Designing a nanobody against a DUF7716 protein

The target is a DUF7716 domain-containing protein from Paracoccus siganidrum, and the binder is a 125-residue nanobody.

Target sequence: MMTLRKALDQFEDLTWSDAIFIDRRQPINMDTVCLIHDPDDVEDEKVDLPDVAIELGFDYLMDVQSLQSICLNMREQMPDAKVEDIFRAFLFYLKNDAFIVIQ

Starting binder: QVQLQESGGGLVQAGGSLRLSCAASGRGFSRMRVGWFRQAPGKEREFVATISHLNDVTYYTDSVKGRFTISRDNAKNTVYLQMNSLKPDDTAVYYCAANPHATGDYSPGGSYDYWGQGTQVTVSS

The target's site includes an acidic loop region (D40, E45, D48), a strand (Y60 to D63), helical Q65 and S66, and the stretch from Y93 to F99. The binder meets it with its three loops, CDR1, CDR2 and CDR3. Numbering is sequential along each chain, not an antibody scheme. Every structure and effect on binding here is computed, not measured. Each trial changes the working design, the best binder so far.

1. What does R31A do to the predicted strength of the complex? Result: It weakens it greatly. The binder's R31, in CDR1, forms a salt bridge with target D48 and lies against target Y60. Alanine has neither the charge nor the reach for this, which may be why the variant cannot be placed reliably.

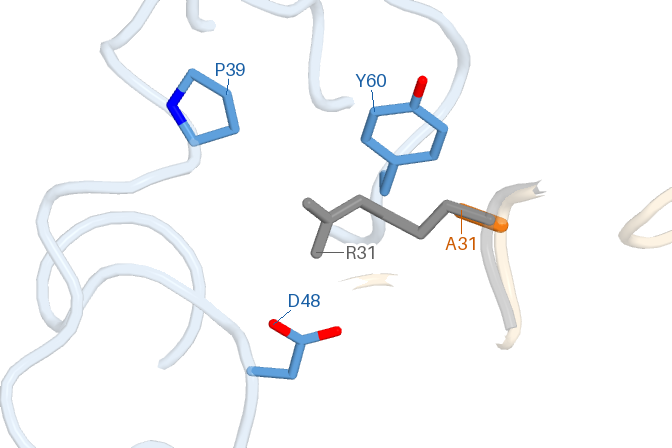
R31A, with the variant laid onto the earlier pose, is shown near target P39, D48 and Y60 (old side chain gray, new orange, target blue). Dashes in these pictures mark polar contacts in a single prediction; only those that persist from model to model count as bonds in the text.

2. Are R27H and H53F together good or bad news for binding? Result: Bad news, by prediction. In CDR1, R27 rests against target E45 and D48; in CDR2, H53 contacts target Y60 and hydrogen-bonds to the L61 backbone. Histidine is mostly uncharged and phenylalanine cannot make that bond, so either could be responsible. The new binding position is uncertain.

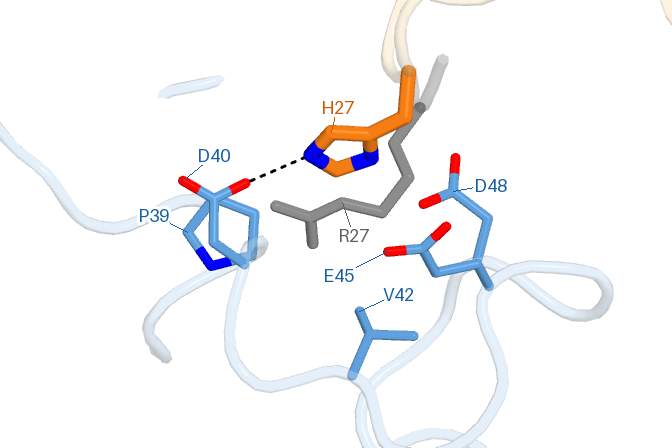
R27H is shown near target D40, E45 and D48.

3. If we introduce S52H and Y59S, should we expect the binder to improve? Result: No, expect a decline. In CDR2, S52 sits against target D97 and Y59 hydrogen-bonds to the backbone of target N96. No dependable complex emerges. Histidine may crowd D97, or serine may fall short of N96.

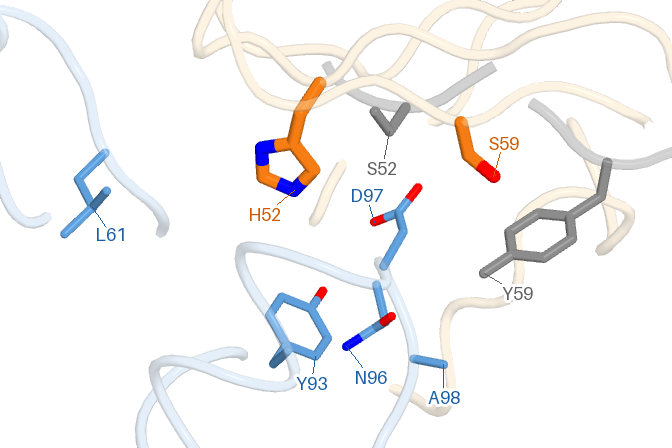
S52H and Y59S are shown near target N96, D97 and A98.

4. Would ordering R31Y with T103V give us a better binder? Result: No, a worse one is predicted. Tyrosine gives up the charge that pairs R31 with target D48, while T103, in CDR3, only grazes target F99 to begin with. That makes position 31 the likelier cause, though the variant's placement is too uncertain to tell.

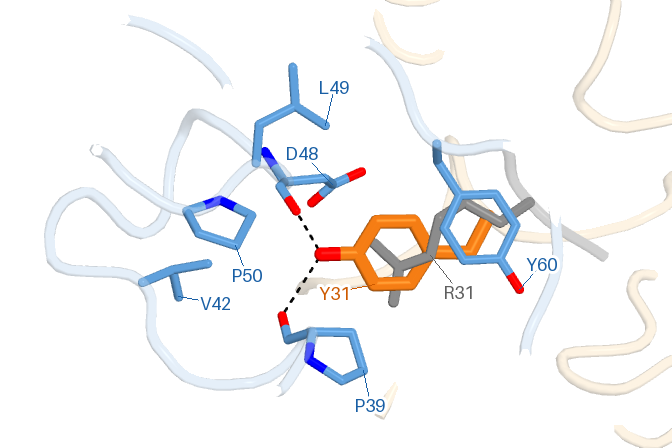
R31Y is shown near target D48, L49 and Y60.

5. Is the variant with R31S and N55M worth pursuing? Result: No, it is predicted to bind far worse, and no trustworthy arrangement appears. Serine cannot replace the salt bridge to target D48. Methionine lacks the amide with which N55, in CDR2, can hydrogen-bond to the backbone of target L94. Both losses may matter.

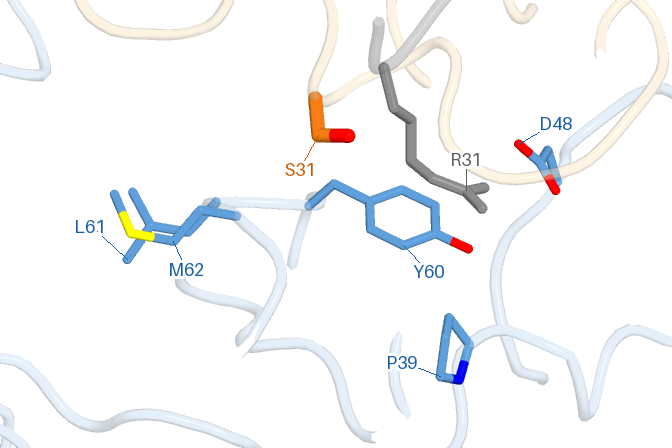
R31S is shown near target P39, D48 and Y60.

6. Do R27T and L54V give better predicted affinity than the working design has? Result: No, about equal. T27 keeps contact with target E45 but not D48. In CDR2, L54 nestles against target L61 and L94, whereas the shorter valine only brushes them and target R24. The binder's Y106 also leaves target A98. These losses seem tolerable, but we keep the starting design.

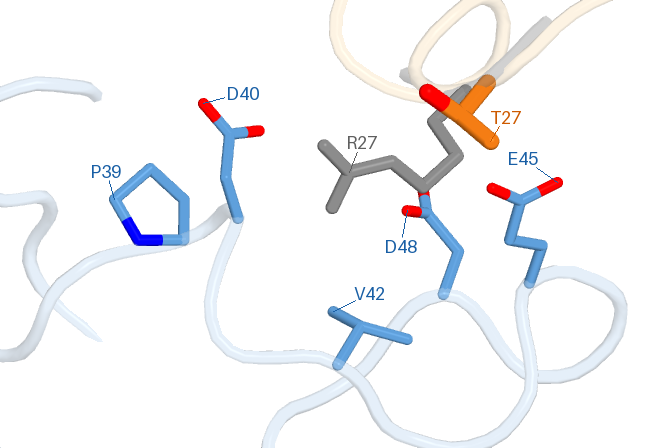
R27T is shown near target D40, E45 and D48.

7. What does Y59N do to the modelled strength of the complex? Result: It strengthens it. Yet the tyrosine's hydrogen bond to the target N96 backbone gives way to a faint contact. The binder's N55 also loses its bond to target L94, and H101 its bond to target Q65. The contacts do not explain this gain. Y59N joins the working design.

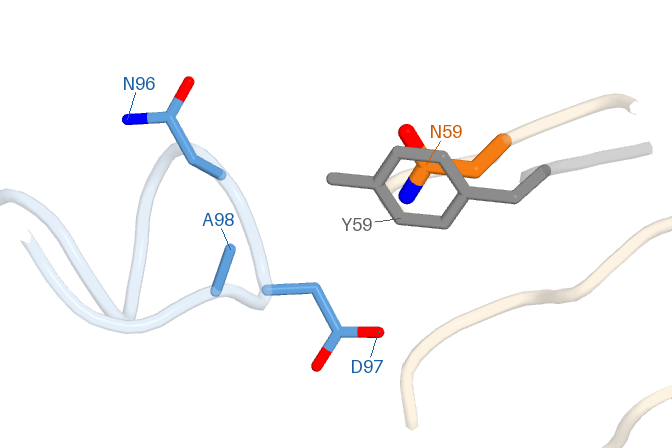
Y59N is shown near target N96, D97 and A98.

8. Is N59A good or bad news for binding? Result: Very bad news, as modelled. The binder's N59 only skims target N96, yet with alanine there the complex has no reliable arrangement. Perhaps this position needs a polar group with some reach, which tyrosine and asparagine both offer.

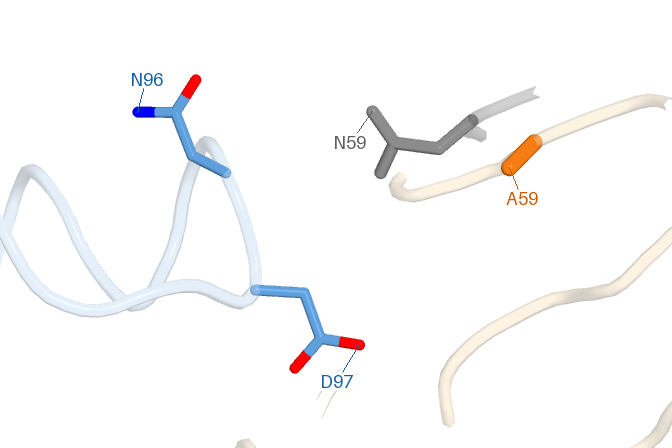
N59A is shown near target N96 and D97.

9. If we introduce H101Y and A102Y, should we expect an improvement? Result: No, expect a decline. In CDR3, H101 hydrogen-bonds to target D63, while A102 fits against target S66, Y93 and F99 and bonds to S66 through its backbone. Afterwards, Y101 makes the backbone bond to S66, and Y102 lies against D63 and Q65. Two large rings seem to shift the loop. New contacts appear elsewhere, but the binder's R27 loses a salt bridge to target D48 and L54 leaves target L94.

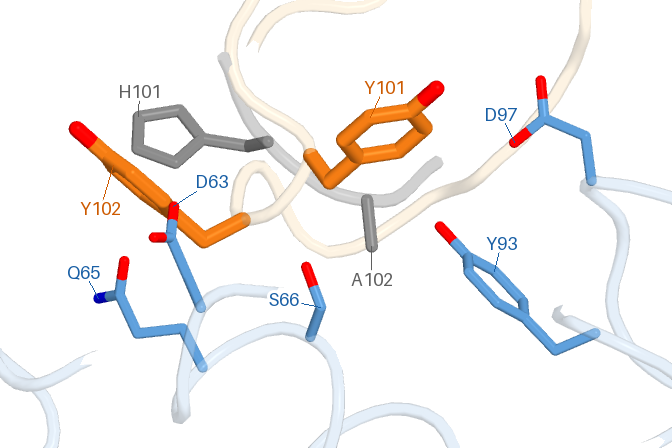
H101Y and A102Y, with the old binder laid onto the new pose, are shown near target D63, Q65, S66 and Y93.

10. Would ordering R31Q give us a better binder? Result: No, a far worse one is predicted, with no convincing fit to the target. Glutamine is fairly long and can hydrogen-bond, but it cannot form a salt bridge with target D48. Length and polarity apparently do not replace arginine's charge.

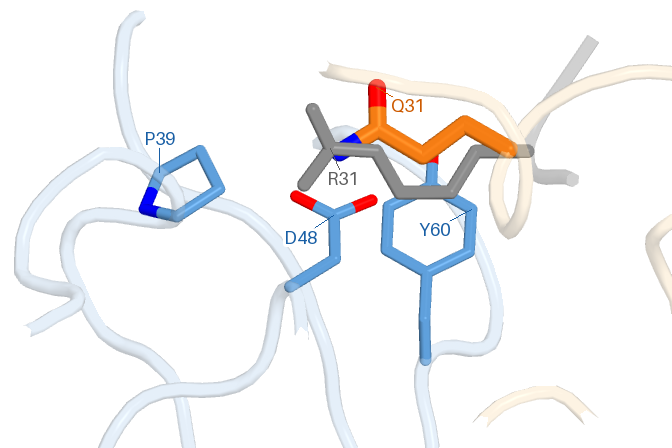
R31Q is shown near target P39, D48 and Y60.

11. Is the variant with G28R and S52G worth pursuing? Result: Yes, it is predicted to bind better. In CDR1, G28 offers only a backbone hydrogen bond to target D48. Arginine forms salt bridges with target D40 and D48 and hydrogen-bonds to the P39 backbone. G52, meanwhile, keeps only a trace of serine's contact with target D97. Positive charge in an acidic patch is a plausible explanation, though neither change is tested alone. Both enter the working design.

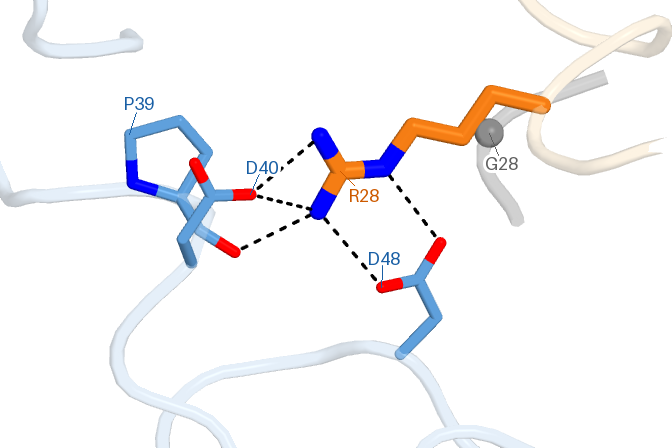
G28R is shown near target P39, D40 and D48.

12. Do R33S and G52L give better predicted affinity than the working design has? Result: No, much poorer, and the binder cannot be located with confidence. Serine removes the salt bridge between R33, in CDR1, and target D97. Leucine adds greasy bulk beside the same aspartate, so both changes may disturb one spot.

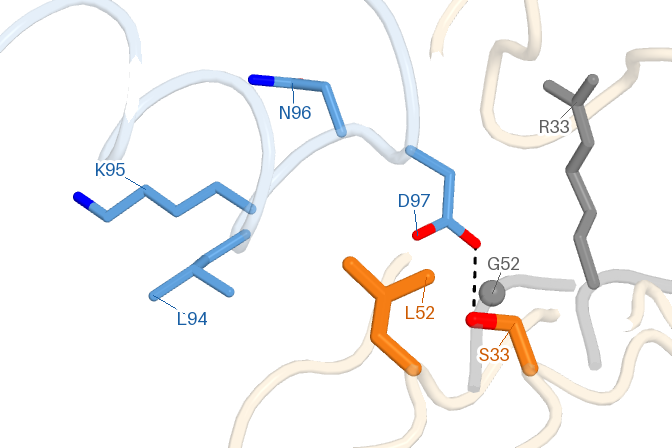
R33S and G52L are shown near target K95, N96 and D97.

13. What do R33N and Y106L do to the computed strength of the complex? Result: They weaken it. N33 trades the salt bridge to target D97 for hydrogen bonds to D97 and Y93. In CDR3, Y106 lies against target Y93, D97, A98 and F99 and hydrogen-bonds to D97, whereas leucine makes no lasting contact. Losing the charge, the ring or both could explain the decline.

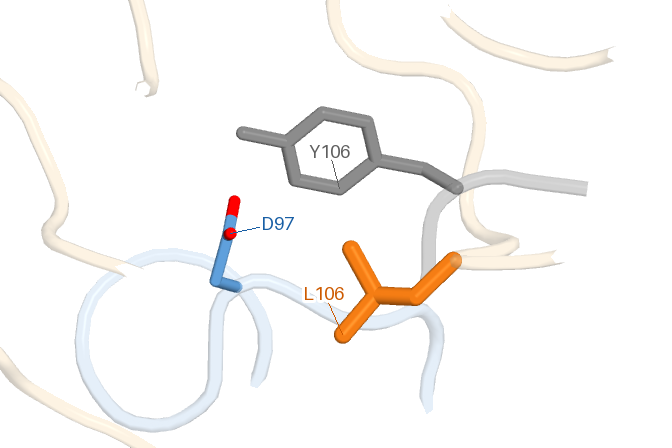
Y106L, with the old binder laid onto the new pose, is shown near target D97.

14. Are R28N and R33Q good or bad news for binding? Result: Very bad news, by prediction. N28 loses the salt bridges to target D40 and D48 and hardly reaches D48. Q33 loses the bridge to target D97 and finds no stable partner. The binder's Y106 also loses its bond to D97. Neutral amides seem poor substitutes at these acidic spots, though we cannot divide the blame.

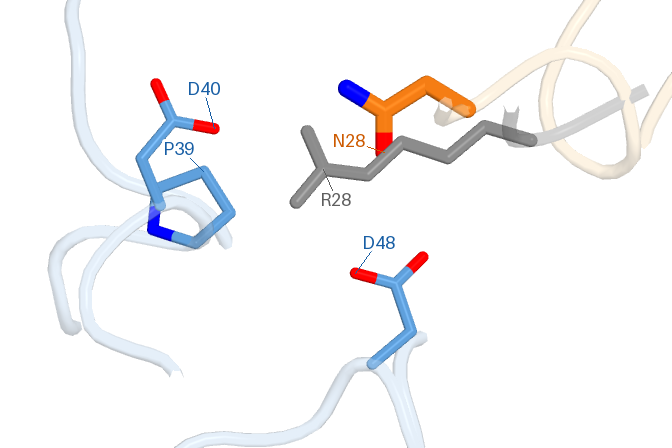
R28N is shown near target P39, D40 and D48.

15. If we introduce L54F and V57G, should we expect an improvement? Result: No, expect a decline. F54 keeps leucine's contacts with target L61 and L94 and adds target R24 and I28. However, V57, in CDR2, rests against target K95, N96 and D97, and glycine scarcely meets that stretch. Lost packing or a looser loop may outweigh the ring's extra contacts, or the ring itself may fit poorly.

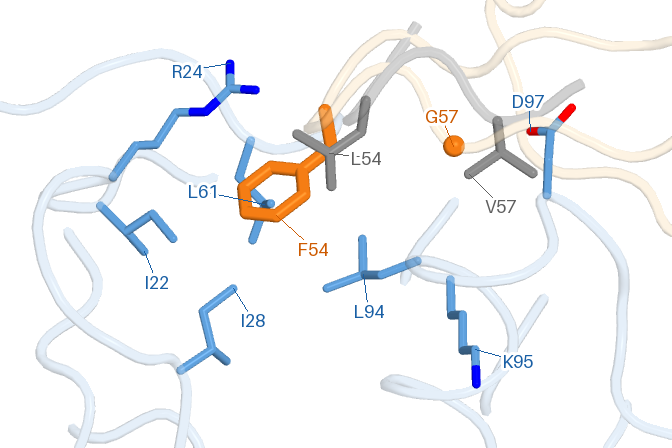
L54F and V57G are shown near target R24, I28, L61, L94, K95 and D97.

16. Would ordering G52E with V57I give us a better binder? Result: No, a far worse one is predicted, without a credible bound position. Glutamate puts bulk and negative charge beside target D97, inviting repulsion. Isoleucine only modestly enlarges the valine that contacts target K95 to D97. Glutamate is the likelier cause, but it is not isolated.

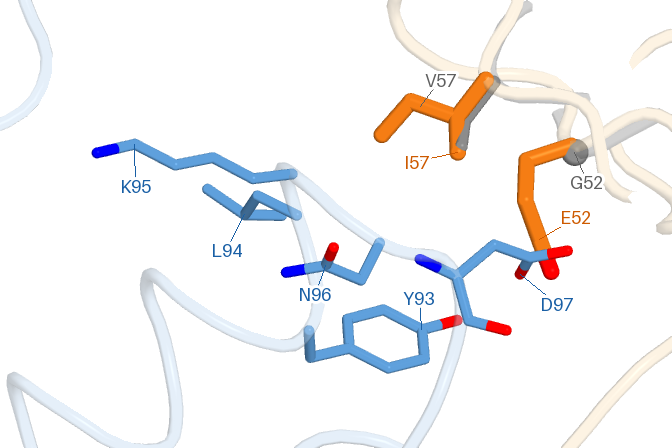
G52E and V57I, with the variant laid onto the earlier pose, are shown near target K95, N96 and D97.

17. Is the variant with N59Y and N99T worth pursuing? Result: Yes, it is predicted to bind better. By now N59 hydrogen-bonds to the target N96 backbone, and tyrosine does the same. The binder's position 99, in CDR3, has no persistent target contact before or after. The binder's R33 and H53 gain hydrogen bonds to target D97, although V57, A102 and Y106 lose contacts. The benefit may be indirect. Since asparagine beats tyrosine in trial 7, either the changed surroundings or T99 may matter. Both changes enter the working design.

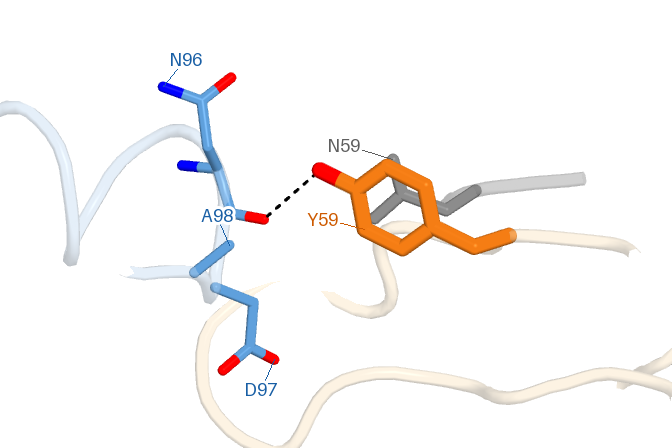
N59Y is shown near target N96, D97 and A98.

18. Does R31Y alone give better predicted affinity than the working design has? Result: No, poorer affinity. Tyrosine stays against target Y60 and hydrogen-bonds to target D59, but gives up the salt bridge and backbone bond to target D48. The binder's R27 also loses its bridge to D48. As with the other replacements here, the missing charge probably matters.

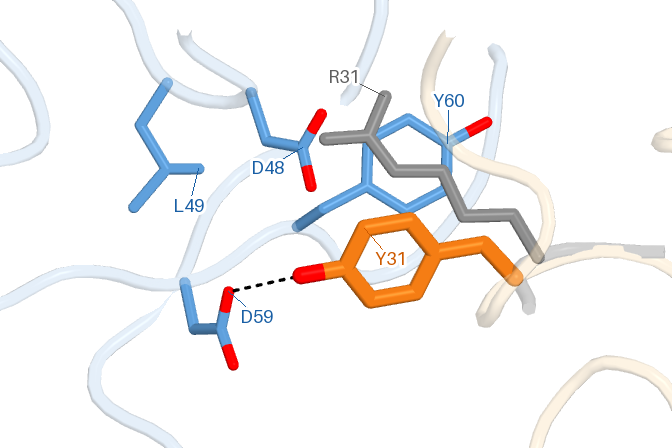
R31Y is shown near target D48, D59 and Y60.

The best design overall comes from trial 17. It differs from the start by G28R, S52G and N99T, with position 59 back to tyrosine. It is predicted to bind far better than the start, and its interface is modelled with confidence.

Final binder: QVQLQESGGGLVQAGGSLRLSCAASGRRFSRMRVGWFRQAPGKEREFVATIGHLNDVTYYTDSVKGRFTISRDNAKNTVYLQMNSLKPDDTAVYYCAATPHATGDYSPGGSYDYWGQGTQVTVSS

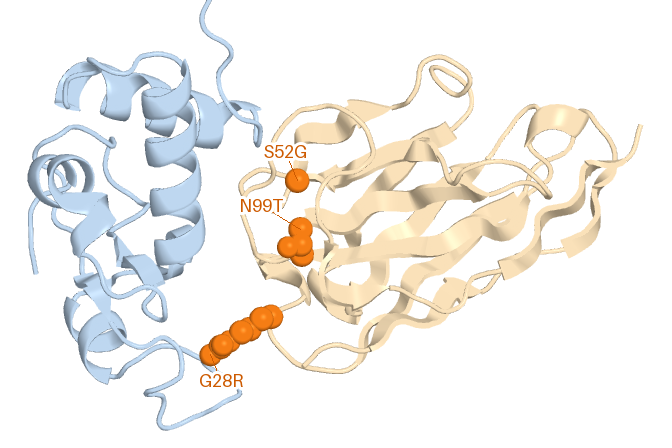
The whole final complex is shown with the target pale blue, the binder pale orange and the side chains that differ from the start as orange spheres.

What does this target want from a binder? The predictions favor positive charge in CDR1: R31 at target D48, R28 at target D40 and D48, and R33 at target D97. The evidence is firmest for R31, since the other two change only in pairs. R27 adds salt bridges to target E45 and D48 but appears more replaceable.

In CDR2, they favor a small residue at 52, a hydrophobic one at 54 against target L61 and L94, and tyrosine or asparagine at 59 near target N96. H53 supplies hydrogen bonds to target Y93 and D97, and N55 to the backbone of target L94 and K95. In CDR3, they favor H101 at target D63 and a small A102 against target S66, Y93 and F99.

The predictions argue against neutral residues at 31 and alanine at 59. With less certainty, they also argue against removing the charge at 28 or 33, placing bulky or acidic side chains at 52, and putting tyrosines at both 101 and 102.